# Fitting a helical minibinder to a Death-on-curing family protein

The surface covered by this 70-residue minibinder was a largely helical face of a Death-on-curing family protein from Thermaerobacter, together with neighboring strands and loops. All structures and binding effects described here were computed, and confirming them would take experiments.

Target sequence: MNLTPAQILYLHELALEFGGGTPGILDPGRIEAAIARALQTAAGQPAYPSPFQRAAACAHSLARSHPFADANKRTAFLVLGLWLAAEGYLLDPPPHEAVQAMERVATGRWNEHELAHWAERWARRRPS

Starting binder: DEEFKKFLEDLFEEMAELFEEFDNALENSDEKDNEKARKKFRKKMKKLTKKYKKKFKKGHFDFKDFFKLD

The two are predicted to dock like this:
Amino acid sequence: MNLTPAQILYLHELALEFGGGTPGILDPGRIEAAIARALQTAAGQPAYPSPFQRAAACAHSLARSHPFADANKRTAFLVLGLWLAAEGYLLDPPPHEAVQAMERVATGRWNEHELAHWAERWARRRPS
Amino acid sequence: DEEFKKFLEDLFEEMAELFEEFDNALENSDEKDNEKARKKFRKKMKKLTKKYKKKFKKGHFDFKDFFKLD
């Protein structure tokens, strides 16, 4: 299952409920673009063939493009986790790891592949 | 650390299950039933939000520091 813009908007609302911040969508097109990037193909093949790469590409895009007034990093992390859960993996890093990963993405120190590798280390297969 | 891990595991598990339930309901329904399914989904998501907001308020300081990210 792939995330929709409505699901990402729900996750943004959830992020605000947990930690506060200013509500508002600065550019809804950036939400759609993040999903589209994760699902794009090149030469007839997925640009992001693994679920970790797809989830990370979407989350990275959200954290970097700032579609929301606030909570862009928090929302990106929740998107990463929900996308992986839908693919059968539970992302459960310690809090310090989650903060560092999302700060590295937001500041441009990590690309989407580095975020994907990090997610692979901190996710485990979901019980069926 | 363990409190945050469990919060994330439970949250992502419940959200994924609820979204899968909703997707299945939409695939097996006509248009009238789709709107009923959307209403039911929104109600369940609101209950889930309330549940996890309560759990968040009980969390430790390190748990809450993550949710101060902008």

Each mutant was built on, and compared with, the best design up to that point, called the reference.

## The first helix and the C-terminal contacts

The Glu13Gln/Met15Lys mutant was predicted to bind far less avidly than the starting design. Binder Met15 had rested against target Leu11 and Leu14, whereas the lysine hydrogen-bonded to target Tyr10. Salt bridges from binder positions 13 and 17 to target Arg126 also disappeared. A positive charge may have been unwelcome beside the leucines, but the two replacements could not be judged separately.

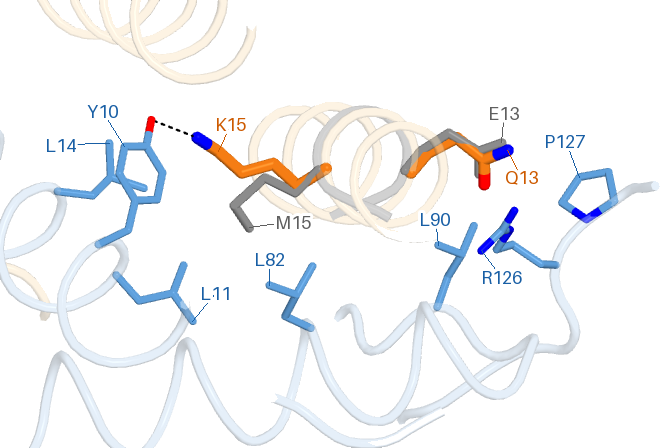
Glu13Gln/Met15Lys near target Tyr10, Leu11, Leu14 and Arg126, with old side chains gray, new ones orange and target residues blue. These views use one predicted model apiece and draw its polar contacts as dashes; some don't hold up in repeat predictions, and the text doesn't count them.

With Phe4Tyr/Asp62Ala/Leu69Arg, the modelled binder appeared to hold the target less tightly. Binder Tyr4 added a hydrogen bond to the backbone of target Pro93, and Ala62 settled against target Pro95. Arg69 kept its backbone hydrogen bond to target Arg74 but gave up the leucine's contact with target Val99, a nonpolar loss that may have outweighed the gains.

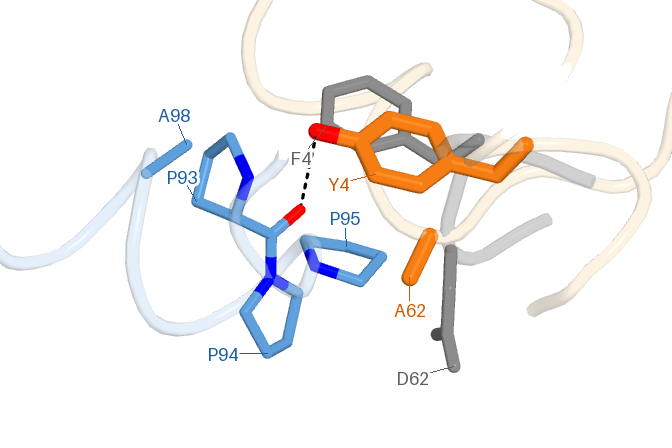
Phe4Tyr and Asp62Ala beside target Pro93, Pro94, Pro95 and Ala98.

Predicted affinity fell sharply following Tyr52Leu/Phe67Ser. Both binder rings had leaned on target Phe18, and Phe67 had also engaged target Arg74. Leu52 hardly reached Phe18, while Ser67 lay against target Gly19 instead, and binder Phe66 lost target Ala98 and Val99. Stripping two aromatic neighbors from Phe18 probably left that patch poorly covered.

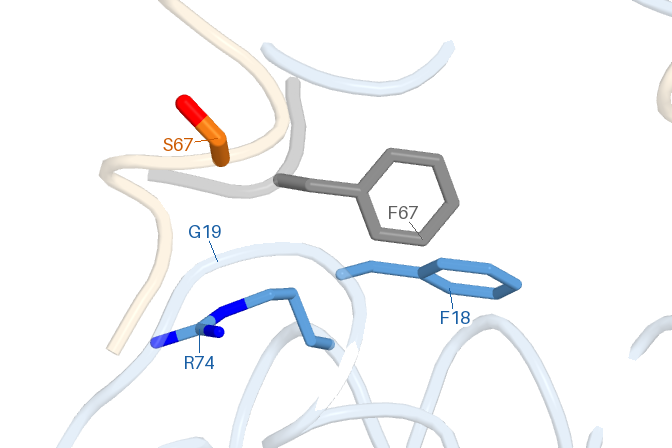
Phe67Ser with target Phe18, Gly19 and Arg74.

## The target's N-terminal region and nearby strands

The Ala16Tyr/Met45Phe mutant was expected to bind more avidly, and it became the reference. Binder Ala16 had touched only target Ala85, but the tyrosine also reached Met1, Ala86 and Arg126. Phe45 stayed against target Tyr10, losing a backbone hydrogen bond while adding contact with target Glu13, and binder Phe19 picked up target Tyr10 and Leu11. The larger rings plausibly filled unused space, though neither was tested alone.

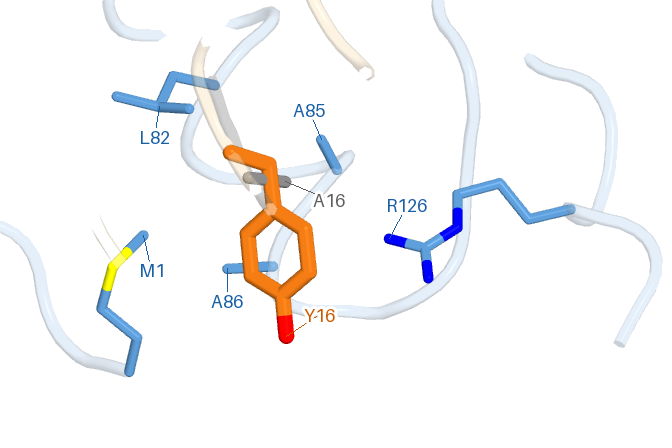
Ala16Tyr among target Met1, Leu82, Ala85, Ala86 and Arg126.

With Glu9Arg/Met15Gln/Asp65Ser, predicted binding was about as tight as that of the reference. Binder Glu9 had sat near the like charge of target Asp92. Arginine made a salt bridge there, but it approached target Arg124, and binder Lys5 lost its own bridge to Asp92, so the charge effects may have cancelled. Gln15 only grazed the target leucines, and position 65 remained peripheral.

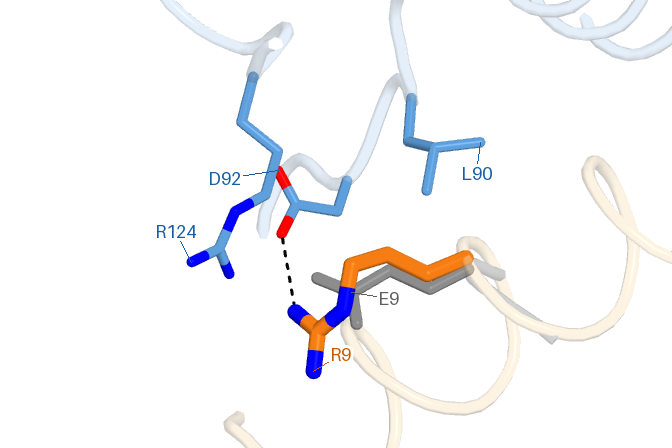
Glu9Arg beside target Leu90, Asp92 and Arg124.

Computed affinity was maintained following Glu20Gln/Phe41Leu. Binder Glu20 had only brushed target Met1, and glutamine found no lasting partner. Leu41 touched target Tyr10 as the phenylalanine had, suggesting that this contact did not need a ring.

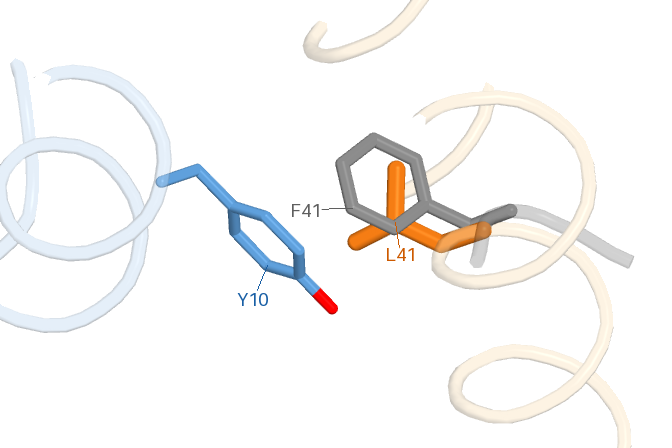
Phe41Leu next to target Tyr10.

## Around target Phe18 and Phe77

The Phe7Leu/Leu8Tyr/Phe56Trp mutant was predicted to bind less avidly than the reference. Binder Trp56 reached target Phe18, but binder positions 7 and 11 left it, with Leu7 now meeting target Asp92 and Pro95. Tyr8 retained target Phe77, Asp92 and Pro93 and added a backbone hydrogen bond to Asp92. Binder Phe4 meanwhile lost target Pro94, and binder Lys5 its salt bridge. The extra bulk at position 8 may have displaced the start of the helix.

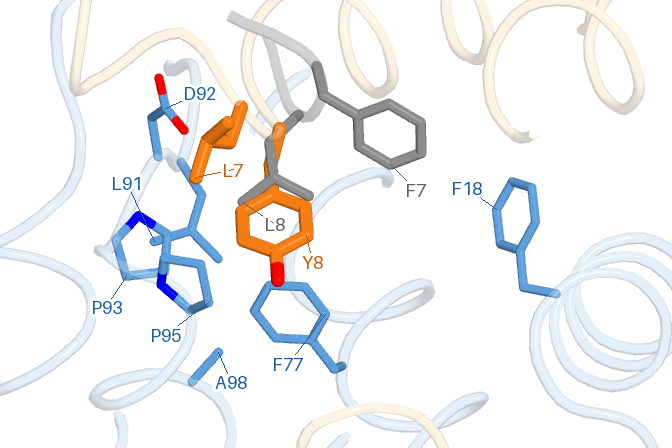
Phe7Leu and Leu8Tyr with target Phe18, Phe77, Asp92, Pro93 and Pro95.

With Phe41Leu/Phe66Ile/Phe67Trp, the binder appeared just as tightly bound in the predictions. Leu41 kept target Tyr10, and Ile66 kept target Phe77, Ala98 and Val99. Trp67 preserved the contacts with target Phe18 and Arg74, adding target Leu78 and a backbone hydrogen bond to Arg74. Elsewhere, binder Phe12 lost target Phe77 and binder Met15 lost target Leu11, so gains and losses perhaps balanced.

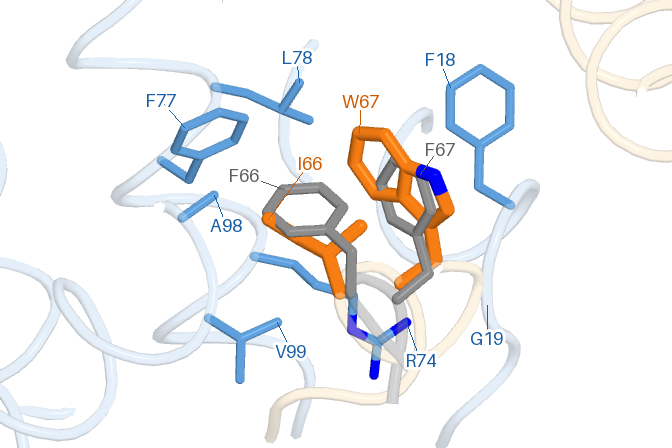
Phe66Ile and Phe67Trp among target Phe18, Arg74, Phe77, Leu78 and Val99.

## Along the target's first helix

Predicted affinity held steady following Met15Glu/Phe45Tyr. Binder Tyr45 hydrogen-bonded to the backbone of target Tyr10 but no longer rested on target Glu13. Glu15 only skimmed target Leu11 and Leu82, the methionine's former partners. A charge near leucines is usually costly, and the contacts did not clearly explain why this one was tolerated.

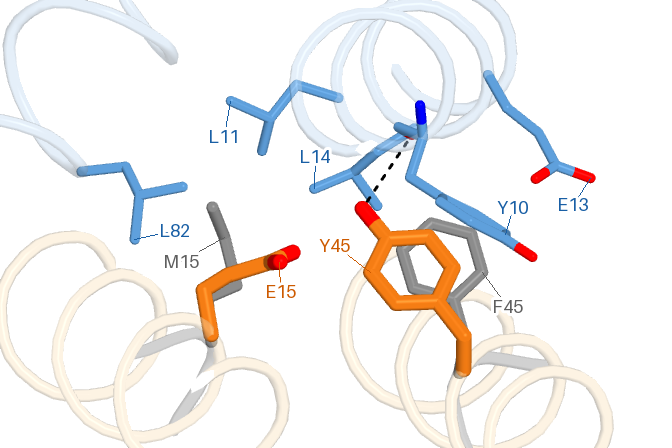
Met15Glu/Phe45Tyr near target Tyr10, Leu11, Glu13, Leu14 and Leu82.

The Asp23Arg/Phe41Tyr mutant was expected to bind about as well as the reference. Binder position 23 exchanged a hydrogen bond with target Gln7 for a glancing contact with target Met1, and Tyr41 let go of target Tyr10. Binder Phe45 and Thr49 gained hydrogen bonds with Tyr10, which may have compensated.

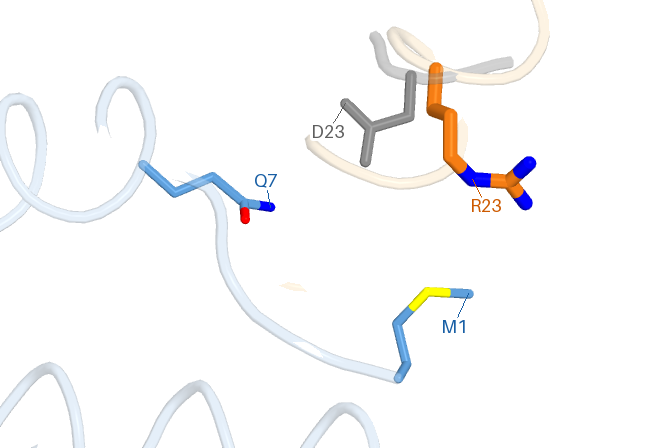
Asp23Arg with target Met1 and Gln7.

## The binder's tail and the central hydrophobic patch

With Phe7Leu/Asp70Tyr, modelled binding remained about as tight. Binder positions 7 and 11 both lost target Phe18, while binder Phe56 gained it. The binder's terminal aspartate had hydrogen-bonded to the backbone of target Ala71; the tyrosine lay against target Asp70 and paired backbone to backbone with target Lys73. Neither original side chain seemed indispensable.

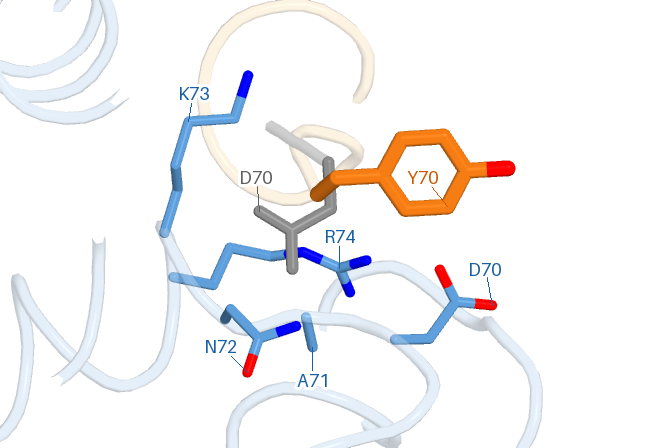
Binder Asp70Tyr alongside target Asp70, Ala71, Asn72, Lys73 and Arg74.

Computed affinity dropped steeply following Phe4Leu/Phe45Ala/Phe66Tyr. Binder Leu4 kept target Pro95 but lost Pro94, Ala45 lost target Glu13, and binder Leu8 came away from target Asp92 and Pro93. Tyr66 hydrogen-bonded to the backbone of target Lys73 and traded target Ala98 for Arg74 and Met102. Removing two rings probably cost packing, although the new hydroxyl could also have contributed.

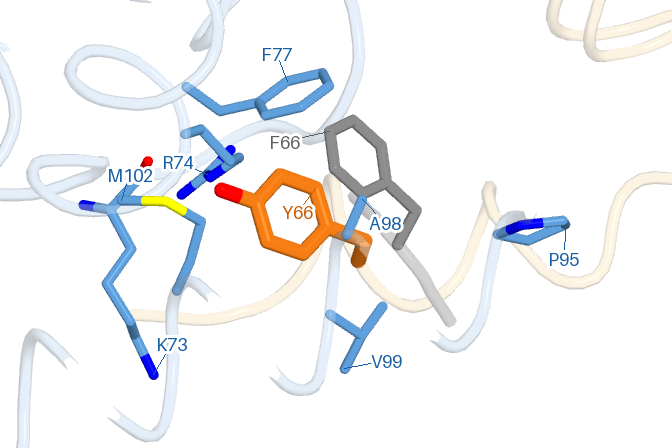
Phe66Tyr among target Lys73, Arg74, Phe77, Ala98, Val99 and Met102.

The Met15Leu/Phe56Ile/Phe67Trp mutant was predicted to bind more avidly and was carried forward as the reference. Binder Leu15 sat against target Leu11 and Leu14, where methionine had met Leu11 and Leu82. Ile56 made firm contact with target Phe18, which Phe56 had only brushed. Trp67 again added target Leu78 and a backbone hydrogen bond to target Arg74. Better nonpolar fit was the likely reason, but the same tryptophan had appeared in a neutral mutant, so the credit belonged to the combination.

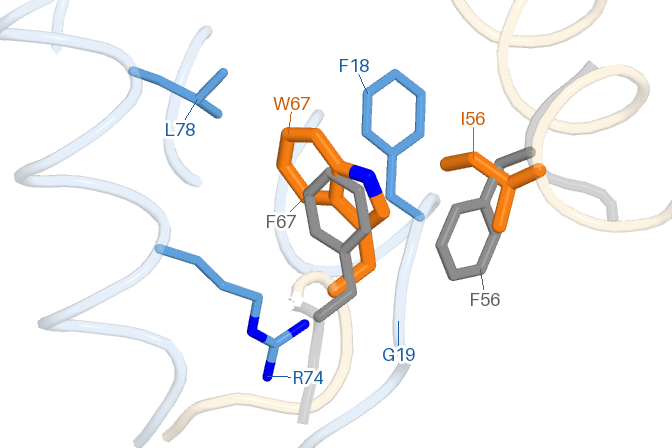
Phe56Ile and Phe67Trp with target Phe18, Gly19, Arg74 and Leu78.

## From target Leu90 to the proline loop

With Phe12Trp/Glu13Thr/Lys40Glu, the binder was computed to bind just as tightly as the new reference. Trp12 retained target Phe77, Leu78 and Gly81 and extended to target Leu90 and Leu91, hydrogen-bonding to the latter's backbone. Thr13 gave up the salt bridge to target Arg126, possibly offsetting that gain. Binder position 40 had no stable target contact before or after.

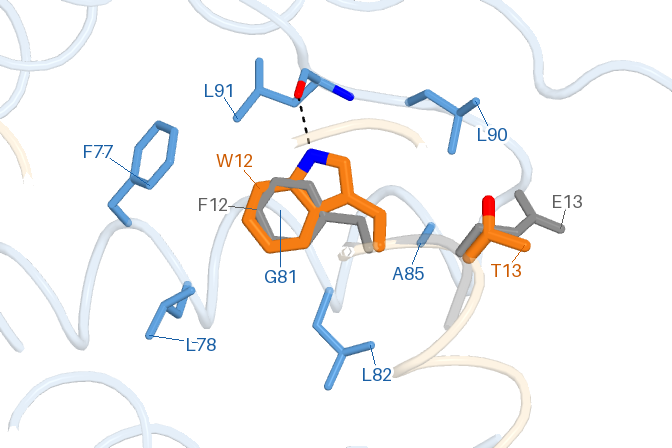
Phe12Trp and Glu13Thr near target Phe77, Leu78, Gly81, Leu90 and Leu91.

Predicted affinity decreased greatly following Asp1Tyr/Arg42Ile. Binder position 1 touched target Pro95 with either side chain. Arg42 had hydrogen-bonded to target Tyr10, which isoleucine scarcely reached. That bond may have mattered, as may aspartate's usual stabilizing effect at the start of a helix, but the contacts alone did not account for so large a drop.

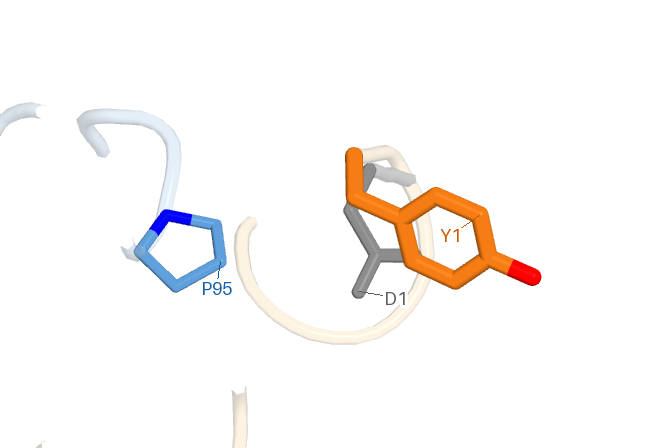
Asp1Tyr beside target Pro95.

The Glu9Asp/Leu15Ile mutant was expected to bind about as well as the reference. Binder Asp9 gained a salt bridge to target Arg124 while staying near the like charge of target Asp92. Ile15 kept target Leu11 and exchanged Leu14 for Leu82. Both replacements conserved the local chemistry, which probably explained the unchanged outcome.

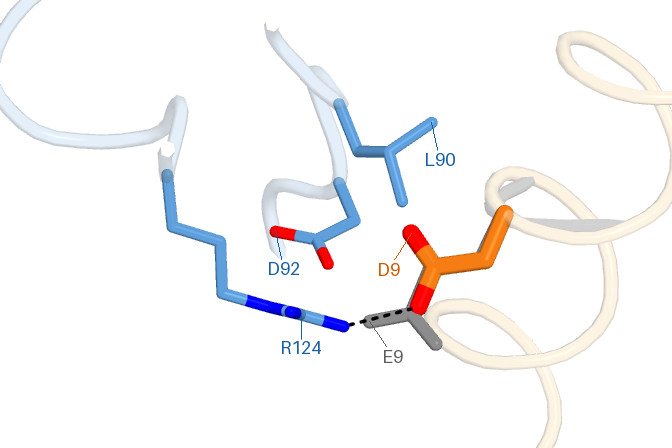
Glu9Asp with target Leu90, Asp92 and Arg124.

## The whole interface

The best design overall carried Met15Leu/Ala16Tyr/Met45Phe/Phe56Ile/Phe67Trp. It was predicted to bind far better than the starting binder, and its interface was modelled with confidence.

Final binder: DEEFKKFLEDLFEELYELFEEFDNALENSDEKDNEKARKKFRKKFKKLTKKYKKKIKKGHFDFKDFWKLD

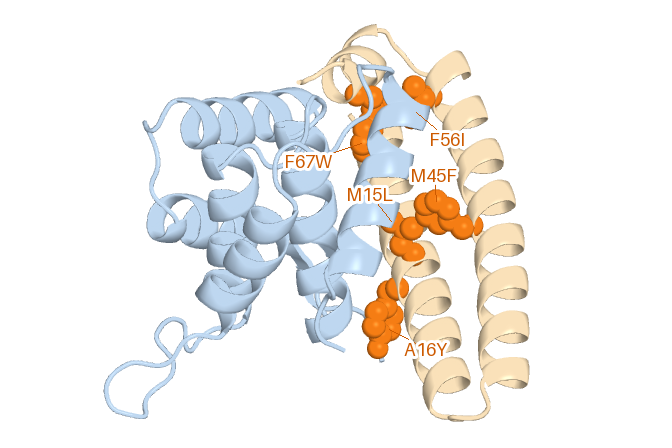
The final complex, with the target pale blue, the binder pale orange and the side chains that differ from the start as orange spheres.

The predictions favored broad nonpolar coverage of the target's helices. On the binder, that meant large rings at positions 16 and 45, facing target Ala85 and Tyr10, and aromatic residues at 52 and 67 around target Phe18, best with Trp67 accompanied by Ile56 and Leu15. Binder Leu8 and hydrophobic side chains at 12 and 66 covered target Phe77, while binder Phe4, Phe19 and Leu69 covered the target's proline loop, N-terminal region and Val99, respectively. The favored design also retained binder Asp1 and the hydrogen bond from binder Arg42 to target Tyr10.

Binder positions 9, 20, 23 and 41 tolerated change, and position 15 accepted even glutamine or glutamate, though the mutant with lysine there fared badly. The predictions disfavored combinations that removed the binder's rings at 52 and 67 or at 4 and 45, put tyrosine at 8 or arginine at 69, or replaced Asp1 and Arg42 together. Since every mutant carried several replacements, these preferences were firmer for the combinations than for any single residue.